Client: My target is a bacterial guanylate cyclase domain-containing protein: MERKLSTILASDVVGFSKMMAANEEYTLRDLSRRRQVIDGVVAEHDGKIFGSAGDSIIAEFASPVNAARCAVEMQSRMASLNEDVPEELRMLFRVGINLRDVMVTEDNLFGDAVNIAARLEAAAQPEGICVSHRDQARNRELQQVLESIEST

The starting design is a 66-residue minibinder: QEFVFSFNLQDIMKAPNPSEAVQDLRPFFEILYQMARTEEEQEQAAELLKALIKLAYEIRKRKRKQ

Co-folded model of the target and the binder:
Amino acid sequence: MERKLSTILASDVVGFSKMMAANEEYTLRDLSRRRQVIDGVVAEHDGKIFGSAGDSIIAEFASPVNAARCAVEMQSRMASLNEDVPEELRMLFRVGINLRDVMVTEDNLFGDAVNIAARLEAAAQPEGICVSHRDQARNRELQQVLESIEST
Amino acid sequence: QEFVFSFNLQDIMKAPNPSEAVQDLRPFFEILYQMARTEEEQEQAAELLKALIKLAYEIRKRKRKQ
């Protein structure tokens, strides 16, 4: 298998086992409905879901920027769906993204990248996004963009 | 060196003004900008930051009307 650069996004539902214990049928139907939205958002950002078990979602992106855009869109769409849901029934997702520029091959561990994303997911707050990064080199364009946004 | 950054939309909505929201999101944007591989991806990262700031501002405006 050829080398490729991949970004891994992992997501799950806060307290899913407790929700299943309280009302399995409702929880599974709600999860299914929300998954239709999430799967669409992943596809819209050129992601591919390669792992999905219960409430857990693992998706691969060639673009780390698209993975981050996807994570933000997912959380925004879930927040919108929750507006009309009583607080005790709200389904809250956590998202972890390994944003590091990682070259992977069949001999490299996809599992390592997935494990890192899963650890970031576990550390995320409810409705949160947790990402990893490396030290950033100084970038004049970045500073100019930030200053432009602040002035509006 | 590697760092971990975490945020959620509720925290962004608490920023008192756009400048504070930009500062709260700066580490996230810096990561995305560094990871961008093309000029198009750099533009997408900037547009995401602008969209998040706009969202926070609009939500604050609605709460003040209530």
């Amino acid at each position: 298998m050829e080398r490729k650069l991949s970004t891994i996004l992992a997501s799950d539902v806060v307290g899913f086992s407790k929700m299943m214990a309280a009302n399995e049928e409702y929880t599974l139907r709600d999860l299914s409905r929300r998954r239709q939205v999430i799967d669409g958002v992943v596809a819209e950002h050129d992601g591919k879901i390669f792992g999905s078990a219960g409430d857990s979602i693992i998706a691969e992106f060639a673009s780390p920027v698209n993975a981050a855009r996807c994570a933000v869109e997912m959380q925004s769409r879930m927040a919108s769906l929750n507006e009309d849901v009583p607080e005790e029934l709200r389904m809250l997702f956590r998202v972890g993204i390994n944003l590091r520029d990682v070259m992977v091959t069949e001999d490299n561990l996809f599992g390592d990248a997935v494990n890192i994303a899963a650890r970031l997911e576990a550390a995320a707050q409810p409705e949160g996004i947790c990402v990893s990064h490396r030290d950033q080199a100084r970038n004049r364009e970045l500073q100019q963009v930030l200053e432009s946004i602040e002035s509006t | 060196q590697e760092f971990v950054f975490s945020f959620n939309l509720q925290d962004i909505m608490k920023a008192p003004n756009p400048s504070e929201a930009v500062q709260d999101l700066r580490p996230f944007f810096e990561i995305l900008y560094q990871m961008a591989r093309t000029e198009e991806e750099q533009e997408q990262a900037a547009e995401l930051l602008k969209a998040l700031i706009k969202l926070a501002y609009e939500i604050r405006k609605r709460k003040r009307k209530q």

Where does it sit?

Consultant: The binder's strand pairs with the target strand running from I129 to H133. Its second and third helices cover a largely hydrophobic surface that includes target A68, V72, L142 and L146. Each effect rests on a structure prediction model's interface score, so structures and outcomes alike are computed, not measured.

Client: What do F3→K, F7→Y and L32→M do in the first round?

Consultant: They are predicted to be highly damaging, so the start remains the incumbent. Binder F3 originally lies against target D135, F7 against I129, and L32 against A68 and L99. The variant cannot be placed reliably, leaving the cause unclear.

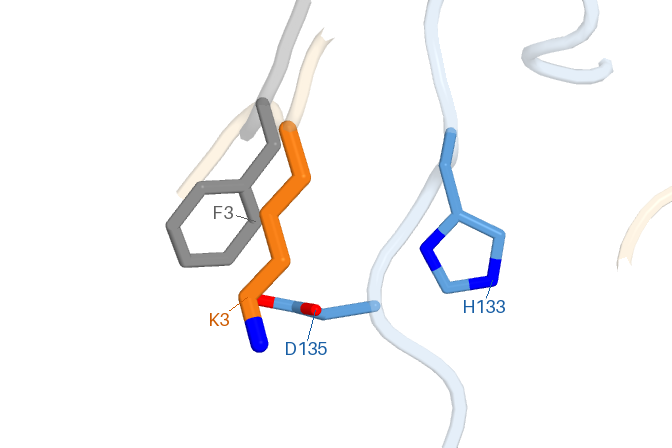
F3→K beside target H133 and D135, with the old side chain gray, the new one orange and target residues blue. Each close-up shows one of several predicted models, with close polar atoms joined by dashes; only those that persist from model to model count as bonds in the text.

Client: How about V4→L, F5→R and Y33→E?

Consultant: That variant is expected to be a weaker binder. In the incumbent, V4 touches target L120, F5 pairs with V131, and Y33 hydrogen-bonds to E141. A glutamate might repel target E141, but there is no dependable pose to check.

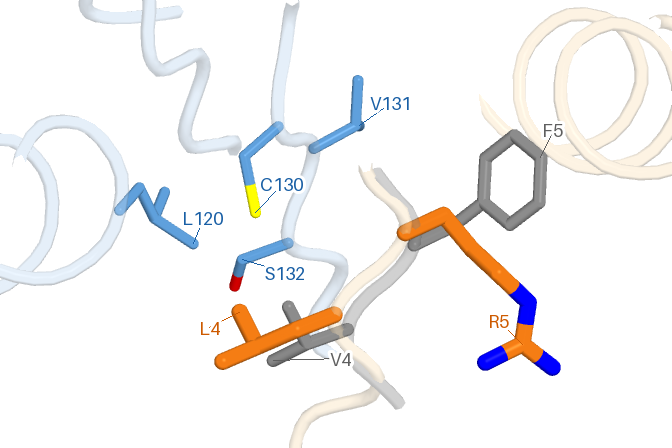
V4→L and F5→R with target L120, C130, V131 and S132.

Client: And E2→S with N8→D?

Consultant: The pair is inferior by the score. It replaces the binder side chains that form a salt bridge with target R100 and a hydrogen bond with Q125. Where the new ones would sit is uncertain.

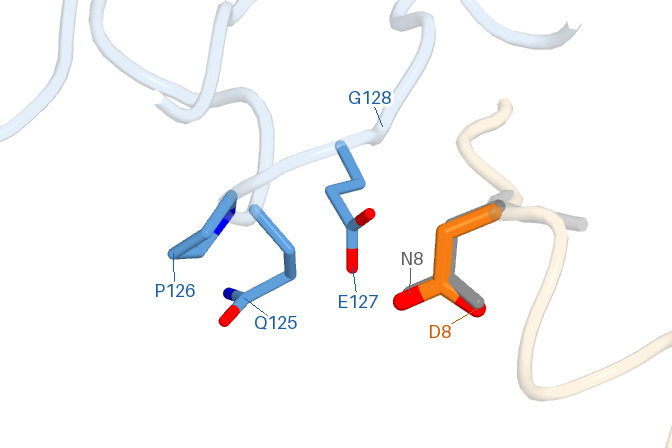
N8→D beside the target segment from Q125 to G128.

Client: What does M13→R do alone?

Consultant: It is predicted to be beneficial and joins the incumbent. Neither side chain, in the binder's first helix, touches the target steadily. Elsewhere, binder N8 gains a hydrogen bond to the backbone of target P126, while binder R26 loses one to Q143. Any benefit seems indirect.

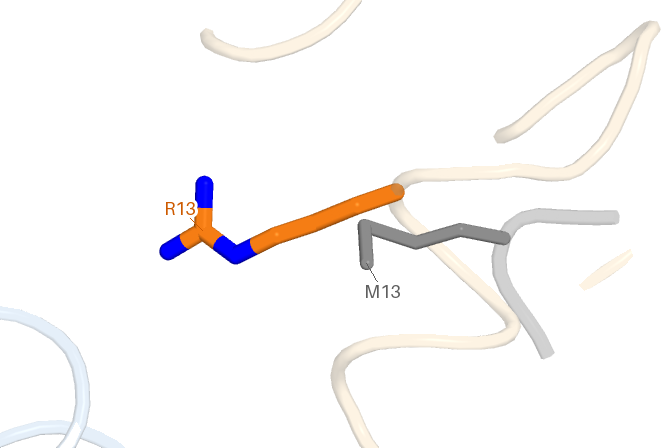
M13→R, with no target residue near enough to draw.

Client: What comes of E2→I, N8→E and Q34→E?

Consultant: They are predicted to be strongly deleterious. Binder position 2 trades its salt bridge with target R100 for contact with S132. Binder position 8 loses hydrogen bonds to target Q125 and P126, and position 34 loses one to H133. Simple packing may be a poor substitute for these polar links.

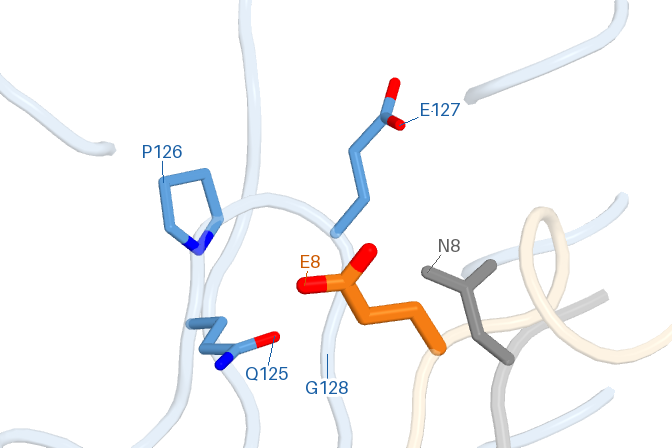
N8→E with target Q125, P126, E127 and G128.

Client: And V4→A with I31→F?

Consultant: This is expected to be a much weaker binder. The alanine no longer reaches target L120, the phenylalanine meets target H133 as isoleucine does, and the pose moves. Lost hydrophobic packing and added bulk are both plausible causes.

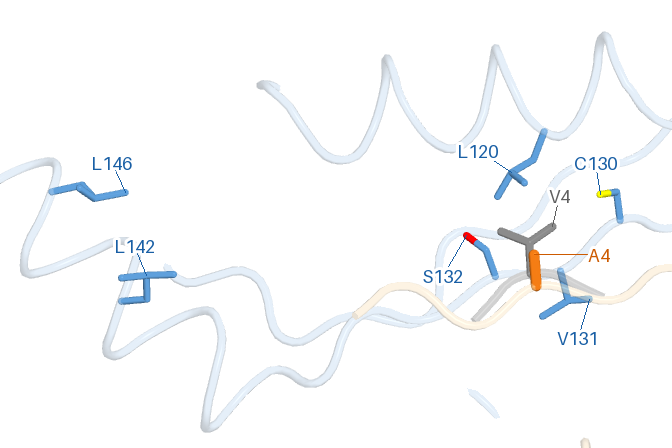
V4→A with nearby target residues, including L120, V131 and S132.

Client: How do F3→R, M35→A and E39→K fare?

Consultant: They are superior by the score, and all three carry forward. Binder R3 keeps the backbone pairing with target H133 and lies against D135, whose negative charge may suit it. Binder A35 still touches target P64 and L99, while K39 makes no lasting contact. The gain comes despite losing the salt bridge to target R100, and no single mutation can claim it.

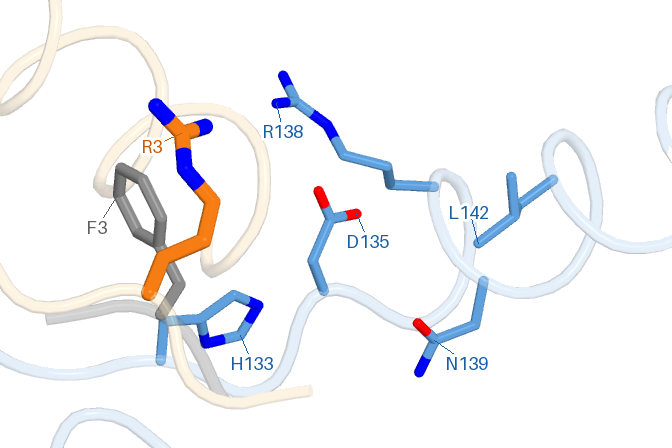
F3→R among target residues including H133, D135 and R138.

Client: What about N8→Q and L32→K?

Consultant: They are predicted to be severely damaging. The incumbent's N8 bonds to the backbone of target P126, and its L32 rests on V65 and A68. Burying lysine on that nonpolar patch could be costly, though the variant has no trustworthy pose.

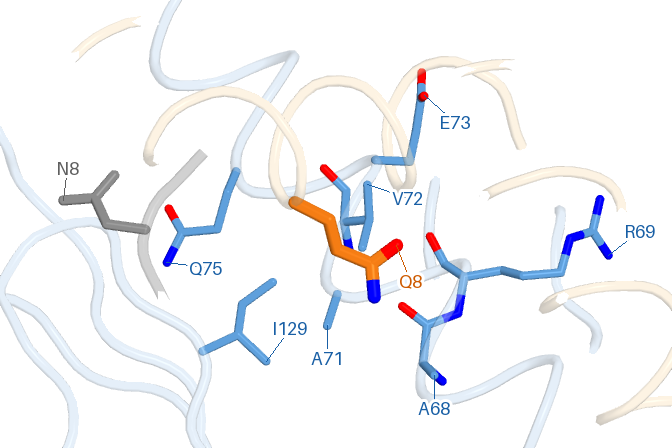
N8→Q, with the variant laid onto the earlier design's pose, near target residues including V72, Q75 and I129.

Client: And a round with L32→F, R37→E and E41→S?

Consultant: It is far inferior by the score. Binder F32 reaches target P64, L99 and V131, but E37 gives up the salt bridge to target D101 and the bond to A62's backbone, and S41 loses the bond to target S63. Those polar losses may outweigh the new packing.

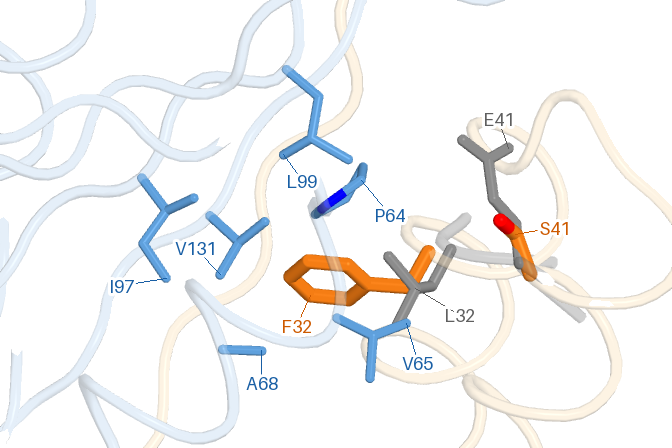
L32→F and E41→S, with the old binder laid onto the new pose, near target residues including P64, V65, A68 and L99.

Client: What happens with F7→H and L9→V?

Consultant: The result is expected to be a weaker binder. The binder's strand slips by two residues: H7 pairs with target V131, and V9 takes over target I129. Binder Q1 and R3 lose their backbone bonds, suggesting that the original side chains help set the register.

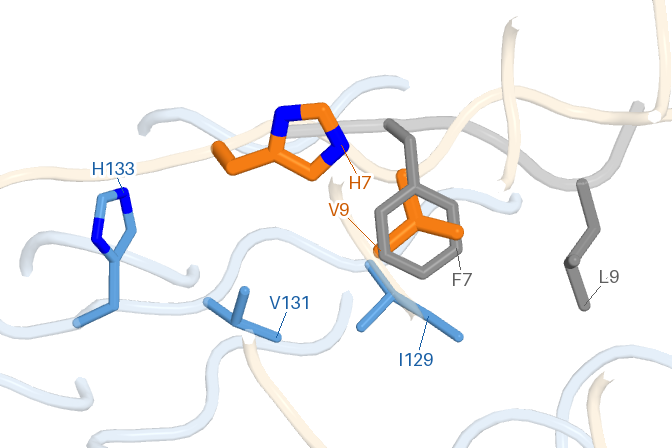
F7→H and L9→V, with the old binder laid onto the new pose, beside target I129, V131 and H133.

Client: How about V4→I and N8→S?

Consultant: Together they are predicted to be advantageous, giving a new incumbent. Binder I4 stays on target L120 with a little more hydrophobic bulk, and its branched shape suits a strand. Binder S8 rests on target Q125 instead of bonding to P126, while L9 and Q10 gain contacts with target S76 and E127. Either mutation could be responsible.

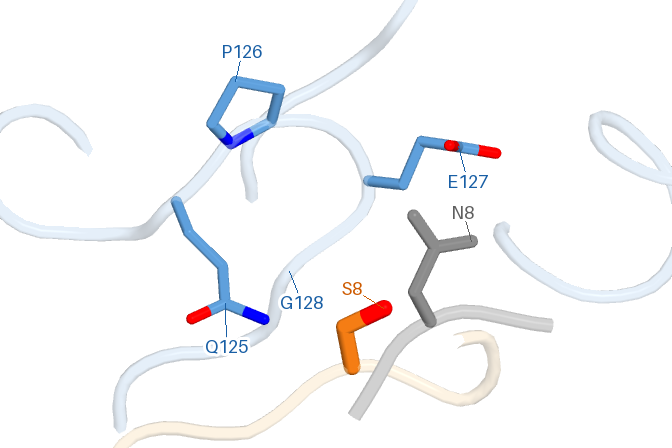
N8→S next to target Q125 through G128.

Client: And R62→K?

Consultant: It is predicted to be neutral, so the incumbent keeps R62. Both side chains are positive, and neither holds a contact with the target from this spot in the binder's third helix.

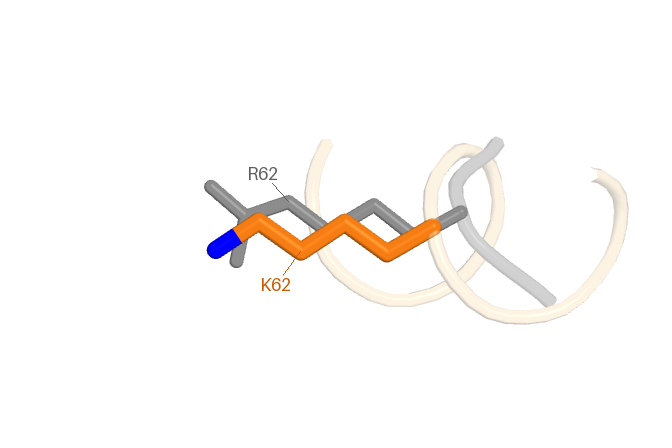
R62→K, with the old binder laid onto the new pose and no target residue close enough to show.

Client: What do F5→L, Y33→E and L48→M give?

Consultant: They are predicted to be highly deleterious. Binder L5 preserves the pairing with target V131, E33 gains contact with target N139 and L142, and M48 adds target A68 to R69 and V72. These contacts do not explain the drop.

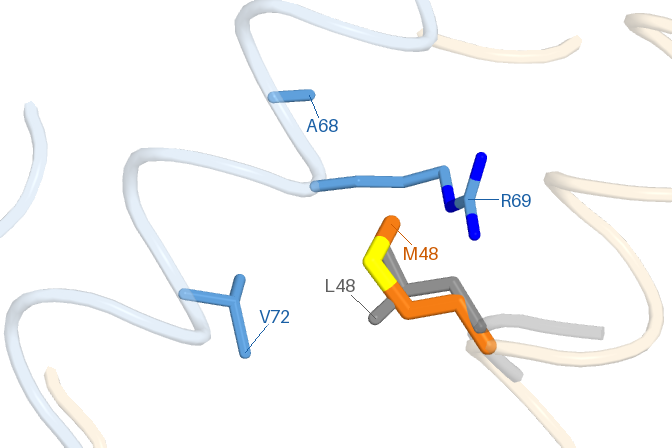
L48→M against target A68, R69 and V72.

Client: What about Q10→L, R26→N and A35→L?

Consultant: That set is inferior by the score. Binder L35 extends beyond target P64 to L99 and H133, and position 26 stays unengaged. Binder L10 loses the hydrogen bond to target E127, and R37 loses its salt bridge to target D101, which may cancel any packing benefit.

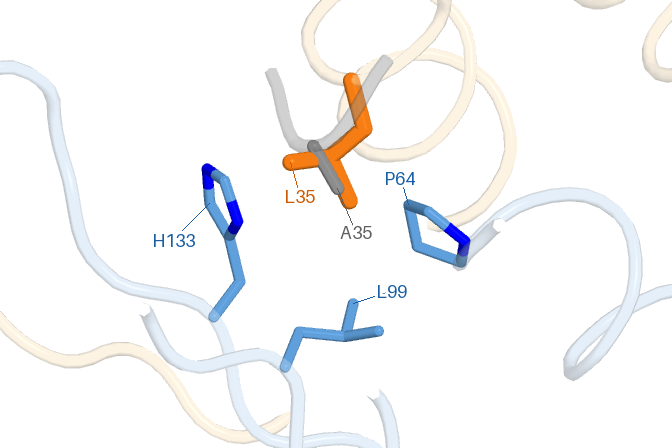
A35→L with target P64, L99 and H133.

Client: And Y33→H by itself?

Consultant: It is predicted to be damaging. Neither ring contacts the target consistently here, so the reason is unclear, although binder L9 and Q10 lose contact with target V72 and E127.

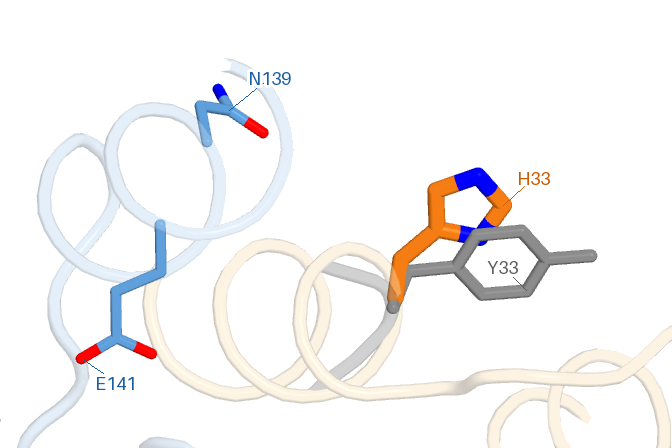
Y33→H near target N139 and E141.

Client: How does I4→F with A36→F do?

Consultant: It is expected to be a far weaker binder. Binder F4 leaves target L120 for S132, perhaps because the ring fits poorly where isoleucine sits. F36, in a binder loop, adds packing on target P64 and V65, but its own effect cannot be separated.

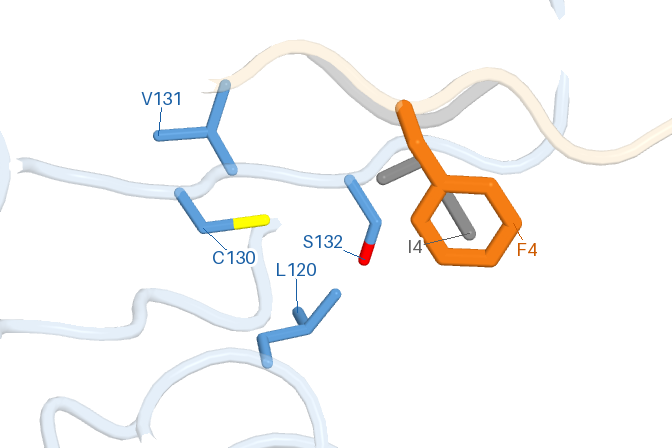
I4→F beside target L120, C130, V131 and S132.

Client: What of E2→K, F5→L and L52→Y?

Consultant: They are greatly inferior by the score. The incumbent's E2 lies against target S132 and R134, whereas lysine sits near target R119 and is probably repelled. Binder L5 keeps its backbone pairing, and Y52 makes fuller contact with target V72.

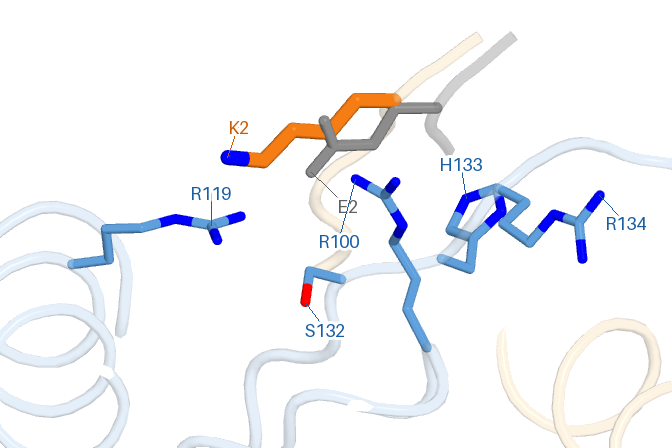
E2→K among target residues including R100, R119 and R134.

Client: And R26→M, E41→T and Q42→N?

Consultant: The trio is predicted to be very damaging. Binder M26 gains target L146, and N42 only grazes target N139 and E141. Binder T41 keeps target V65 but loses the hydrogen bond to S63, and the salt bridge to D101 also goes. This polar edge again seems to matter.

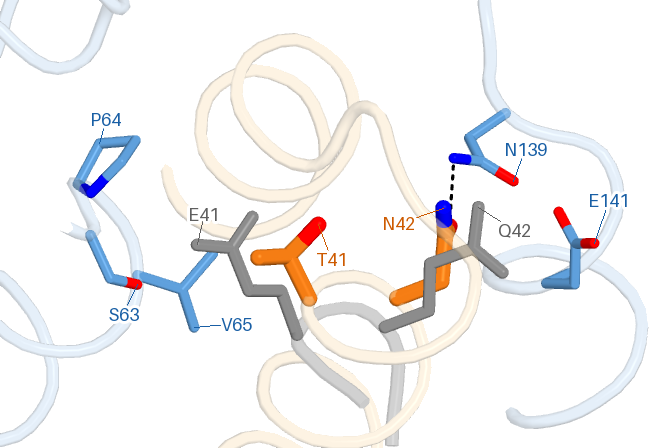
E41→T and Q42→N with target S63, P64, V65, N139 and E141.

Client: How do I12→L, Y33→W and I59→L fare?

Consultant: They are predicted to be beneficial and enter the incumbent. Binder W33 lies against target E141, L142 and V145, where the preceding tyrosine has no stable contact. Binder L12 stays unengaged, L59 brushes target A79, and L9 and R13 gain a backbone bond and a salt bridge with target E127. The larger ring is a plausible contributor, but it is not tested alone.

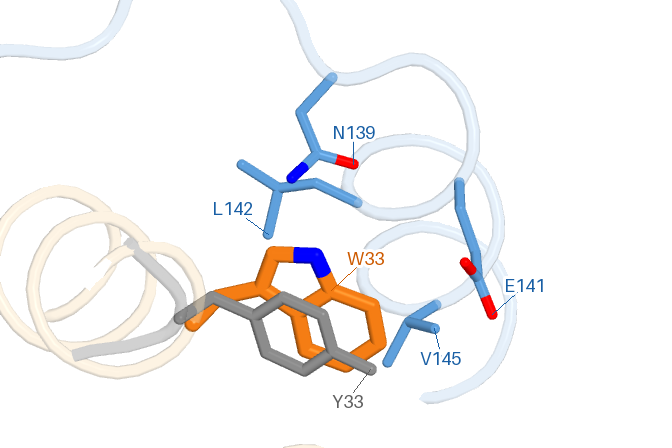
Y33→W with target N139, E141, L142 and V145.

Client: Which design is best overall?

Consultant: This incumbent, which is far superior to the start by the score and has a confidently predicted interface. It carries F3→R, V4→I, N8→S, I12→L, M13→R, Y33→W, M35→A, E39→K and I59→L.

Its sequence is: QERIFSFSLQDLRKAPNPSEAVQDLRPFFEILWQAARTKEEQEQAAELLKALIKLAYELRKRKRKQ

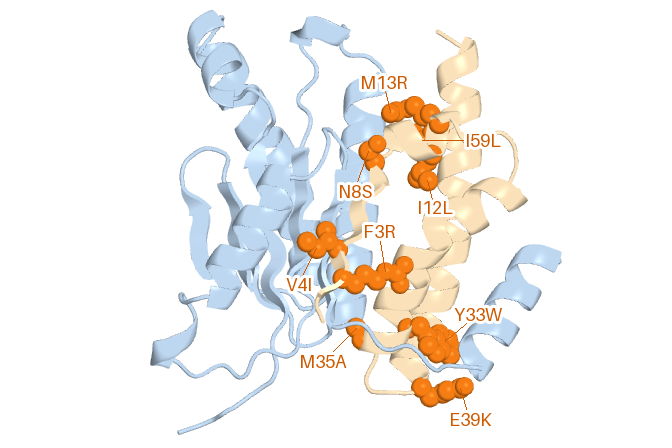
The whole final complex, with the target pale blue, the binder pale orange and side chains that differ from the start as orange spheres.

Client: So what does this target want from a binder?

Consultant: The predictions favor a strand held in register, with binder positions 1, 3, 5, 7 and 9 making backbone bonds to target D135, H133, V131, I129 and E127. Along it, they favor arginine at 3, isoleucine or valine at 4 against target L120, phenylalanine at 5 and 7, and a small neutral polar residue at 8.

On the helices, they favor hydrophobic cover: binder F28, L32 and L48 over the patch around target A68 and V72, and binder F29 and a large aromatic at 33 over target L142 and V145. Alanine suffices at 35. Polar links line the edges, joining binder R13 to target E127, R37 to D101, and E41 to S63.

Designs score worse with lysine or isoleucine at 2, alanine, leucine or phenylalanine at 4, acidic or longer residues at 8, glutamate or histidine at 33, or replacements at 5, 7, 32, 37 or 41. Most of those mutations come in groups, so each warning is tentative. Across the rounds, extra packing is seldom enough when it comes with broken polar links.